# A helical minibinder on molybdenum cofactor guanylyltransferase

The binder covers a surface made mostly of loops, with short stretches of helix, on molybdenum cofactor guanylyltransferase from Enterobacterales. The surface mixes aromatic rings, aliphatic side chains and charged groups.

Target sequence: MISGIILAGGAGERMNGKDKGLVQWHGKALIDHVIVYLAPQVSHLAINANRNITLYQERGLPVIQDKVQSLLGPLAGIEVGLEAIKTEWLAVAPCDSPLFPNDYVQRLYEFTQHNTLALSWVRQNGQDHPLFCLIHRELRNDLHDFLHLQGRRKVLDFFESHGSAMEFSEELPLFANFNDEESLK

Starting binder, 63 residues: DEMRELRREFRRLRRRIDELVENGRDTREALIYEHALKEYLKQGDADKARKIARKLEELLARQ

Predicted structure:
Amino acid sequence: MISGIILAGGAGERMNGKDKGLVQWHGKALIDHVIVYLAPQVSHLAINANRNITLYQERGLPVIQDKVQSLLGPLAGIEVGLEAIKTEWLAVAPCDSPLFPNDYVQRLYEFTQHNTLALSWVRQNGQDHPLFCLIHRELRNDLHDFLHLQGRRKVLDFFESHGSAMEFSEELPLFANFNDEESLK
Amino acid sequence: DEMRELRREFRRLRRRIDELVENGRDTREALIYEHALKEYLKQGDADKARKIARKLEELLARQ
């Protein structure tokens, strides 16, 4: 059994001041597209968000905030996800990347089992998409130390020290985030 | 030119997808092809854009 979390807590660039997860695309918020396609791949699903909490709660999923108010990037959302799960594995997706395979979680899981890994993430055509990843709860303390004792937050620095990318061979360009107005037009 | 024609076709196909979404139809595969078409147009890859546009047209015609 694998738990899932959607990262909606970023302090990154806004779409005209809007929360990225709540921006509309084809008549639905971006996060609602992600929920539809991630929920069937996991046993439990939560949202990591640090603002608009009530709006995210209206989706009927648990909402989990970062530990500290100073935003430490996506690893902070993954940390609270690892602390909250009851399963051994946490699958992660960003709220602003609505297009991904129906089986990416299972494929990452099989890759971790075949290669004896505690962490894997998506790579396609040589491009890393690290917020599409699968991480074992055994890395919780390593992640905590990375963020809070070492004061580091770069996702690939942590990931490359603890796991491996899996190449996805699909010809179609997937996993892209929709973080500006051009992406939505 | 071919790229201008393909961009016009992209906008027409996107409008058709919007209509399907409004009518409650399953559009996931169409949205994947739409995104791919948009990306190939941005890259100037007319050959890949044309292939994807044909596949999207075929998919939508079966709806």

The binder's first helix lies against target H26 and K185. Its second runs past target W25 and H26, reaches Y37 and N102, and covers a hydrophobic patch formed by L99, L172, P173, L174 and F178.

Every structure here is computed, and every outcome is a prediction, not a measured affinity. Each variant changes binder residues in the working design, the best so far, and is compared with it.

## The second helix and its neighbours

I32T, E34R and E39D: probably a worse binder. No reliable pose emerges, so only the old contacts offer clues. Binder I32 sits against target L99, L172 and L174, while binder E34 hydrogen-bonds to target H26. A smaller, polar threonine and a reversed charge could each disturb these interactions. Binder E39 has no stable contact to lose.

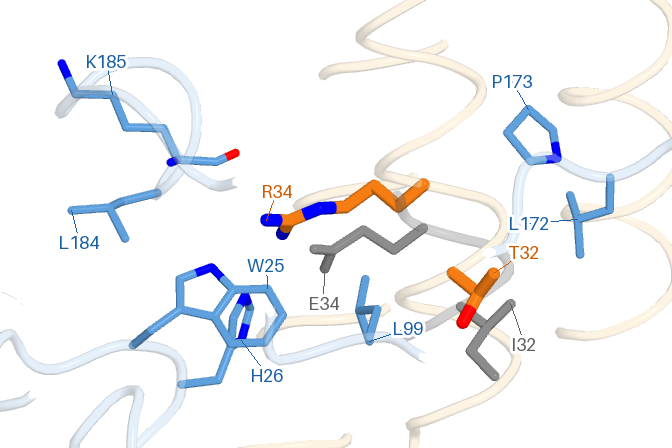
I32T and E34R near target W25, H26, L99 and L172, with old side chains in gray, new ones in orange and target residues in blue. The close-ups each come from a single predicted structure, whose polar contacts are dashed; the description keeps to bonds found in a majority of the models.

Two changes are made to the binder, V21A and H35Y, and the predicted outcome for binding is essentially no change. The larger tyrosine keeps the histidine's contacts with target L99 and F178 and adds P173 and A176. Meanwhile, the alanine gives up a faint touch on target H26, binder I17 leaves that same ring, and binder R28 loses its hydrogen bond to target N102. Gains and losses may cancel. The starting binder remains the working design.

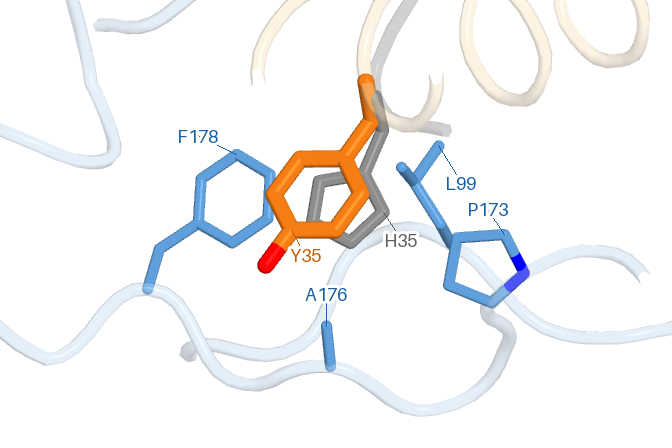
H35Y among target L99, P173, A176 and F178.

It would seem that R14Y, R28E and E34T leave predicted affinity lower. Binder position 14 trades its hydrogen bond to the backbone of target K185 for contact with H26, which binder T34 and I17 no longer engage. Binder E28 exchanges hydrogen bonds to target F100 and N102 for a salt bridge with target K28 and a hydrogen bond to target H33. Binder K51 also pairs with target E171, but the new charge pairs apparently do not cover the losses.

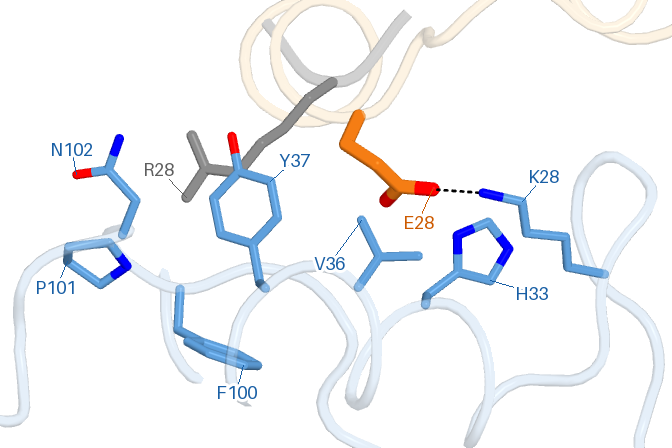
R28E with target K28, H33, Y37, F100 and N102.

## Around target H26

From what the model says, D18S with Q63L likely enhances binding. Serine keeps the aspartate's hydrogen bond to target H26 with a smaller, uncharged side chain. Binder position 63, at the chain's end, has no lasting contact in either form, and binder R28 loses its hydrogen bond to target N102. The contacts do not explain the gain. Both changes enter the working design.

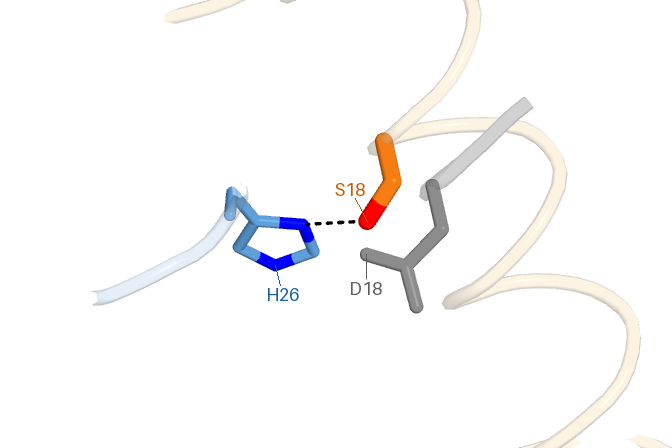
D18S beside target H26.

Following I17F, S18R, I32Q and K38H, the target is predicted to be bound far worse than by the working design. The model cannot place this variant with confidence. Binder I17 and S18 both meet target H26, where bulkier replacements may not fit, and glutamine brings a polar amide to the leucines around binder I32. In the working design, binder K38 also hydrogen-bonds to the backbone of target E182, S183 and K185, which a shorter histidine might not reach.

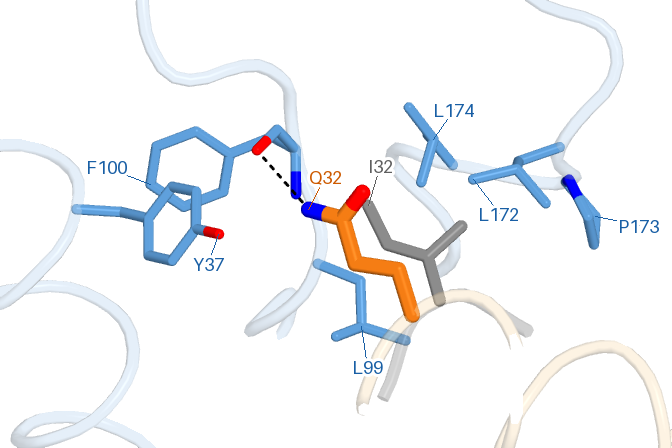
I32Q near target L99, L172, P173 and L174.

R28E, E34P and H35R: probably a much worse binder. The pose is again uncertain. The changes replace the binder arginine that meets target Y37, F100 and N102, the glutamate bonded to target H26, and the ring resting on target L99, A176 and F178. Proline also lacks a backbone amide hydrogen and may distort the second helix.

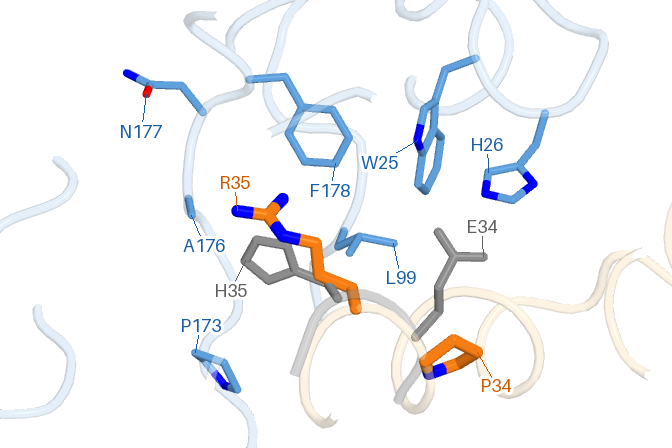
H35R and E34P near target H26, L99 and F178.

The binder's first helix receives R14M, I17E and V21T, and the expected outcome for binding is a steep decline. No dependable pose is found. Methionine cannot reproduce the arginine's hydrogen bond to the backbone of target K185. The other changes make the surface facing target H26 and K28 more polar, which may spoil the packing that isoleucine and valine provide.

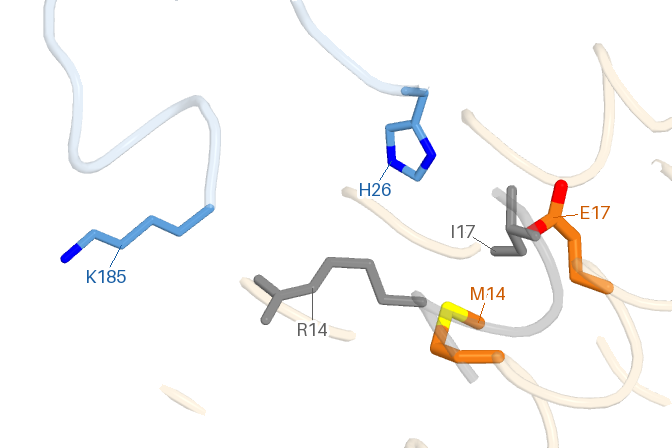
R14M and I17E near target H26 and K185.

## The hydrophobic patch and its polar rim

It would seem that H35Y, K38Y, E39V and R62A leave predicted affinity higher. Binder Y35 extends the histidine's contacts with target L99, A176 and F178 to P173, which binder V39 now grazes too. Binder Y38 replaces the lysine's backbone hydrogen bonds with one to target D180 and lays its ring against E182 and S183. Position 62 stays clear of the target.

Nearby, binder K42 gains a salt bridge with target D180, and binder R14 a hydrogen bond to the backbone of target E182. Tyrosine plausibly suits this boundary because it offers both a broad ring and a polar tip. H35Y earlier belonged to a neutral variant, however, and no single change can take the credit. All four are carried forward.

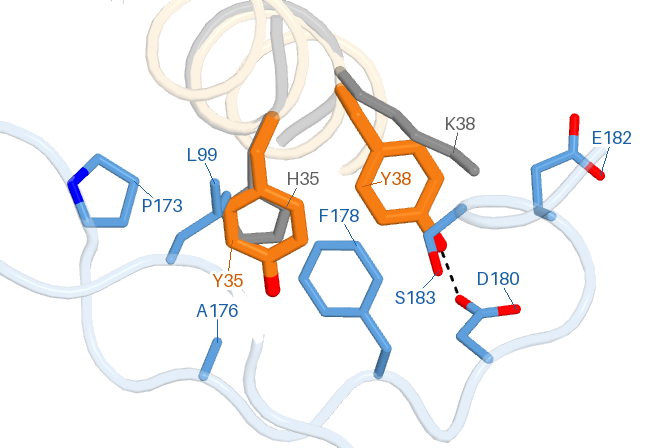
H35Y and K38Y with target L99, P173, F178, D180, E182 and S183.

From what the model says, L31M, E34S and V39L likely diminish binding sharply. Binder M31 keeps the leucine's contacts with target W25 and H26 and adds L99, while binder L39 rests more fully on target P173. Binder S34, though, loses the glutamate's hold on target H26. That loss is a plausible cause, although the larger hydrophobic side chains could also fit poorly.

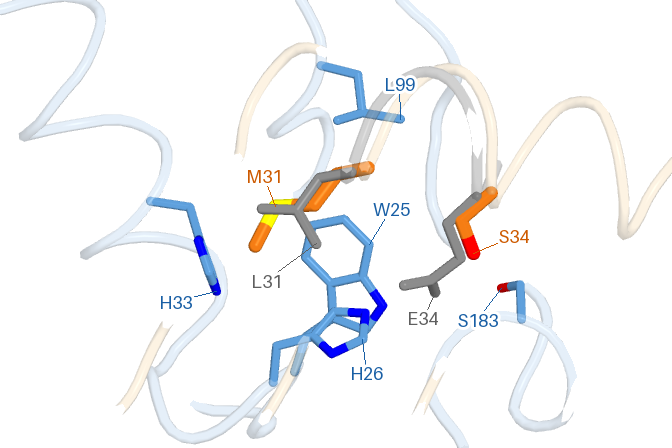
L31M and E34S near target W25, H26 and L99.

Following F10L, R11D and I32M, the target is predicted to be bound better than by the working design. Binder positions 10 and 11 make no sustained contact before or after. Binder M32 retains only target L174 from the isoleucine's partners, and binder R14 loses its hydrogen bond to target K185. These contacts do not account for the improvement. Methionine does keep position 32 hydrophobic, unlike the earlier threonine and glutamine. The working design takes all three changes.

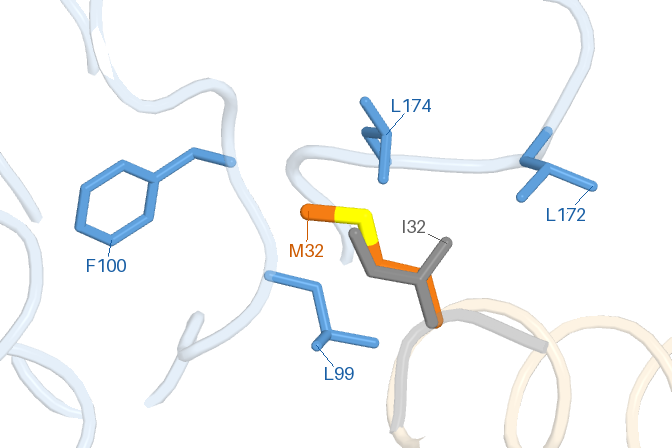
I32M near target L99, F100, L172 and L174.

## The edges of the interface

R14Q, I17T, Y35R and K42W: probably a far weaker binder. Binder Q14 loses the hydrogen bond to target E182 and only brushes H26 and K185, while binder T17 still meets target H26. Binder R35 keeps target L99 and F178 and bonds to the backbone of N177, but gives up P173 and A176. Tryptophan at 42 removes the salt bridge with target D180. Lost polar contacts and a charge on the hydrophobic patch may both contribute.

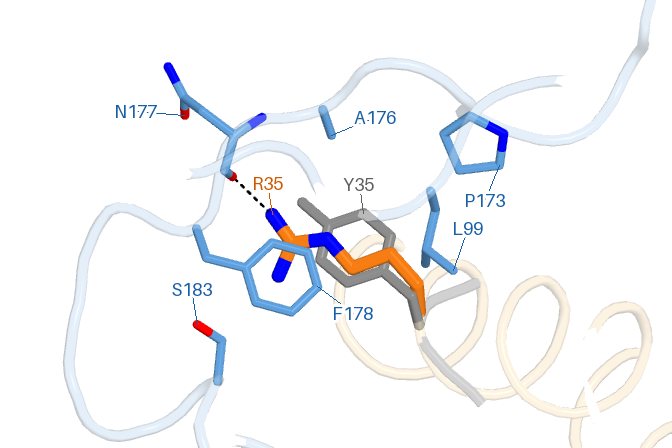
Y35R among target L99, P173, A176, N177 and F178.

R14V and I17K are made in the binder, and the predicted outcome for binding is a large decline. Valine loses the arginine's contacts with target E182 and K185, and lysine only skims target H26, where isoleucine packs. The effects spread: binder S18 loses its hydrogen bond to target H26, binder R28 leaves target N102, and binder Y35 leaves target P173. This suggests that the two first-helix positions help seat the whole binder.

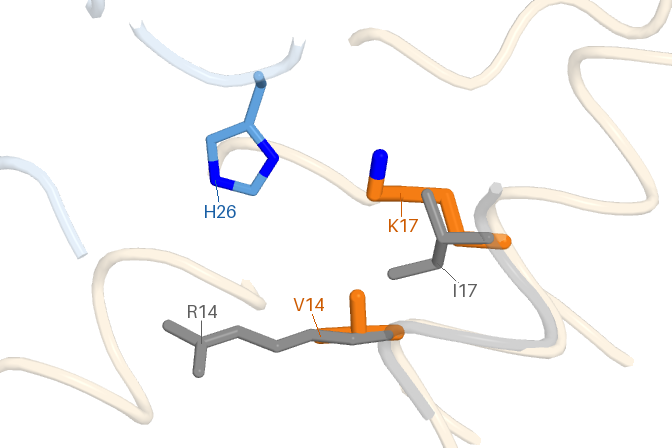
R14V and I17K beside target H26, with the old binder laid onto the new pose.

It would seem that I17V, R28A and Y33K leave predicted affinity lower. Binder V17 still touches target H26. Binder A28 keeps target Y37 but no longer reaches N102, and binder K33 loses the tyrosine's contact with target L172. Thinner coverage of this edge may explain the drop.

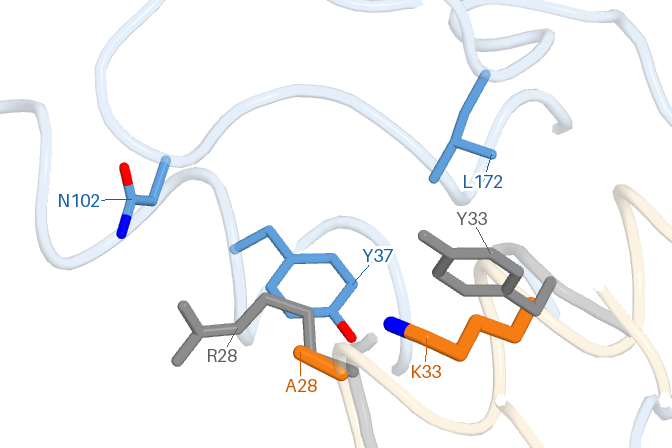
R28A and Y33K with target Y37, N102 and L172.

From what the model says, R28E, E34R and K42I likely diminish binding greatly. The variant has no trustworthy pose. It reverses the charges of the binder residues facing target Y37 and N102 on one side and H26 on the other, and removes the lysine paired with target D180. Any of these could be responsible.

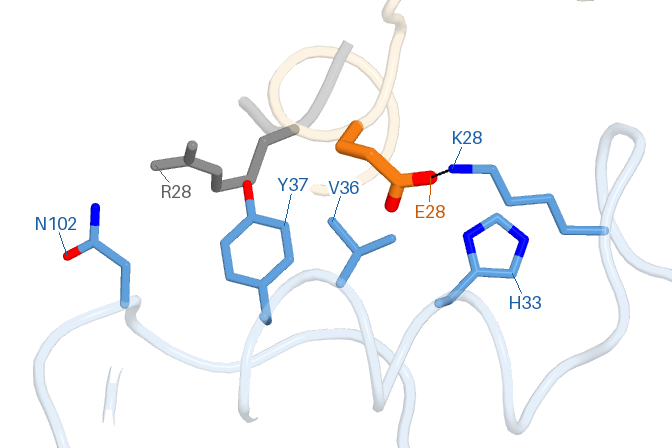
R28E near target K28, H33, Y37 and N102.

Following R14A, Y33M and A36F, the target is predicted to be bound far worse than by the working design. Binder A14 loses target E182 and K185, leaving only a light touch on H26. Binder M33 loses target L172, which binder F36 and Y40 now contact instead. Position 36 no longer meets target P173, perhaps because phenylalanine cannot fit where alanine sits.

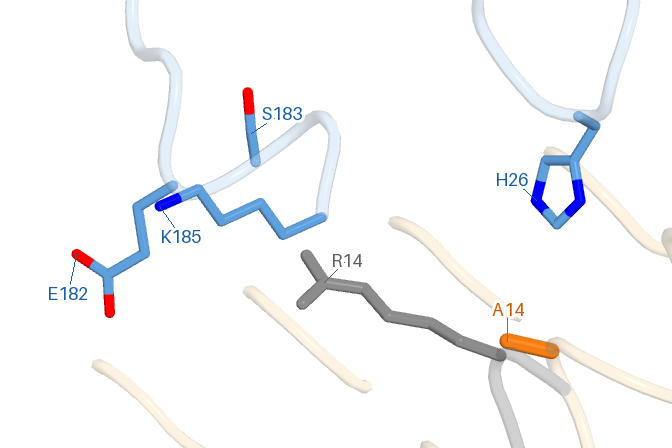
R14A with target H26, E182, S183 and K185.

## What the target wants

The best design overall carries F10L, R11D, D18S, I32M, H35Y, K38Y, E39V, R62A and Q63L. It is predicted to bind far better than the start, with a confidently modelled interface.

Its sequence: DEMRELRRELDRLRRRISELVENGRDTREALMYEYALYVYLKQGDADKARKIARKLEELLAAL

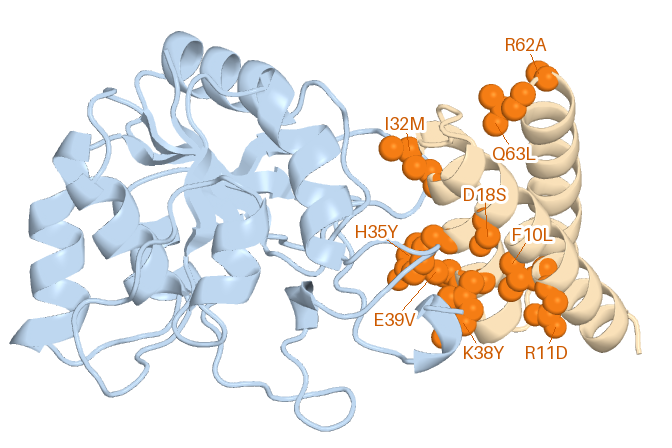
The whole complex, with the target in pale blue, the binder in pale orange and side chains that differ from the start as orange spheres.

Because the changes come in groups, preferences at individual positions remain inferences. Around target W25 and H26, the predictions favor hydrophobic packing from binder I17, V21 and L31, with hydrogen bonds to H26 from binder S18 and E34. Over the target's hydrophobic patch, they favor methionine or isoleucine at binder position 32, aromatic rings at 33 and 35, and compact nonpolar side chains at 36 and 39.

At the rim, they favor binder Y38 and K42 engaging target D180, binder R14 reaching target E182 and K185, and binder R28 lying against target Y37 and N102. Every variant that replaces binder R14, I17, R28 or E34 is predicted to bind worse. The predictions also argue against polar residues at binder position 32, arginine at 35, bulk at 36 and losing the positive charge at 42. Added contacts are an unreliable guide, particularly when they come at the expense of those around target H26.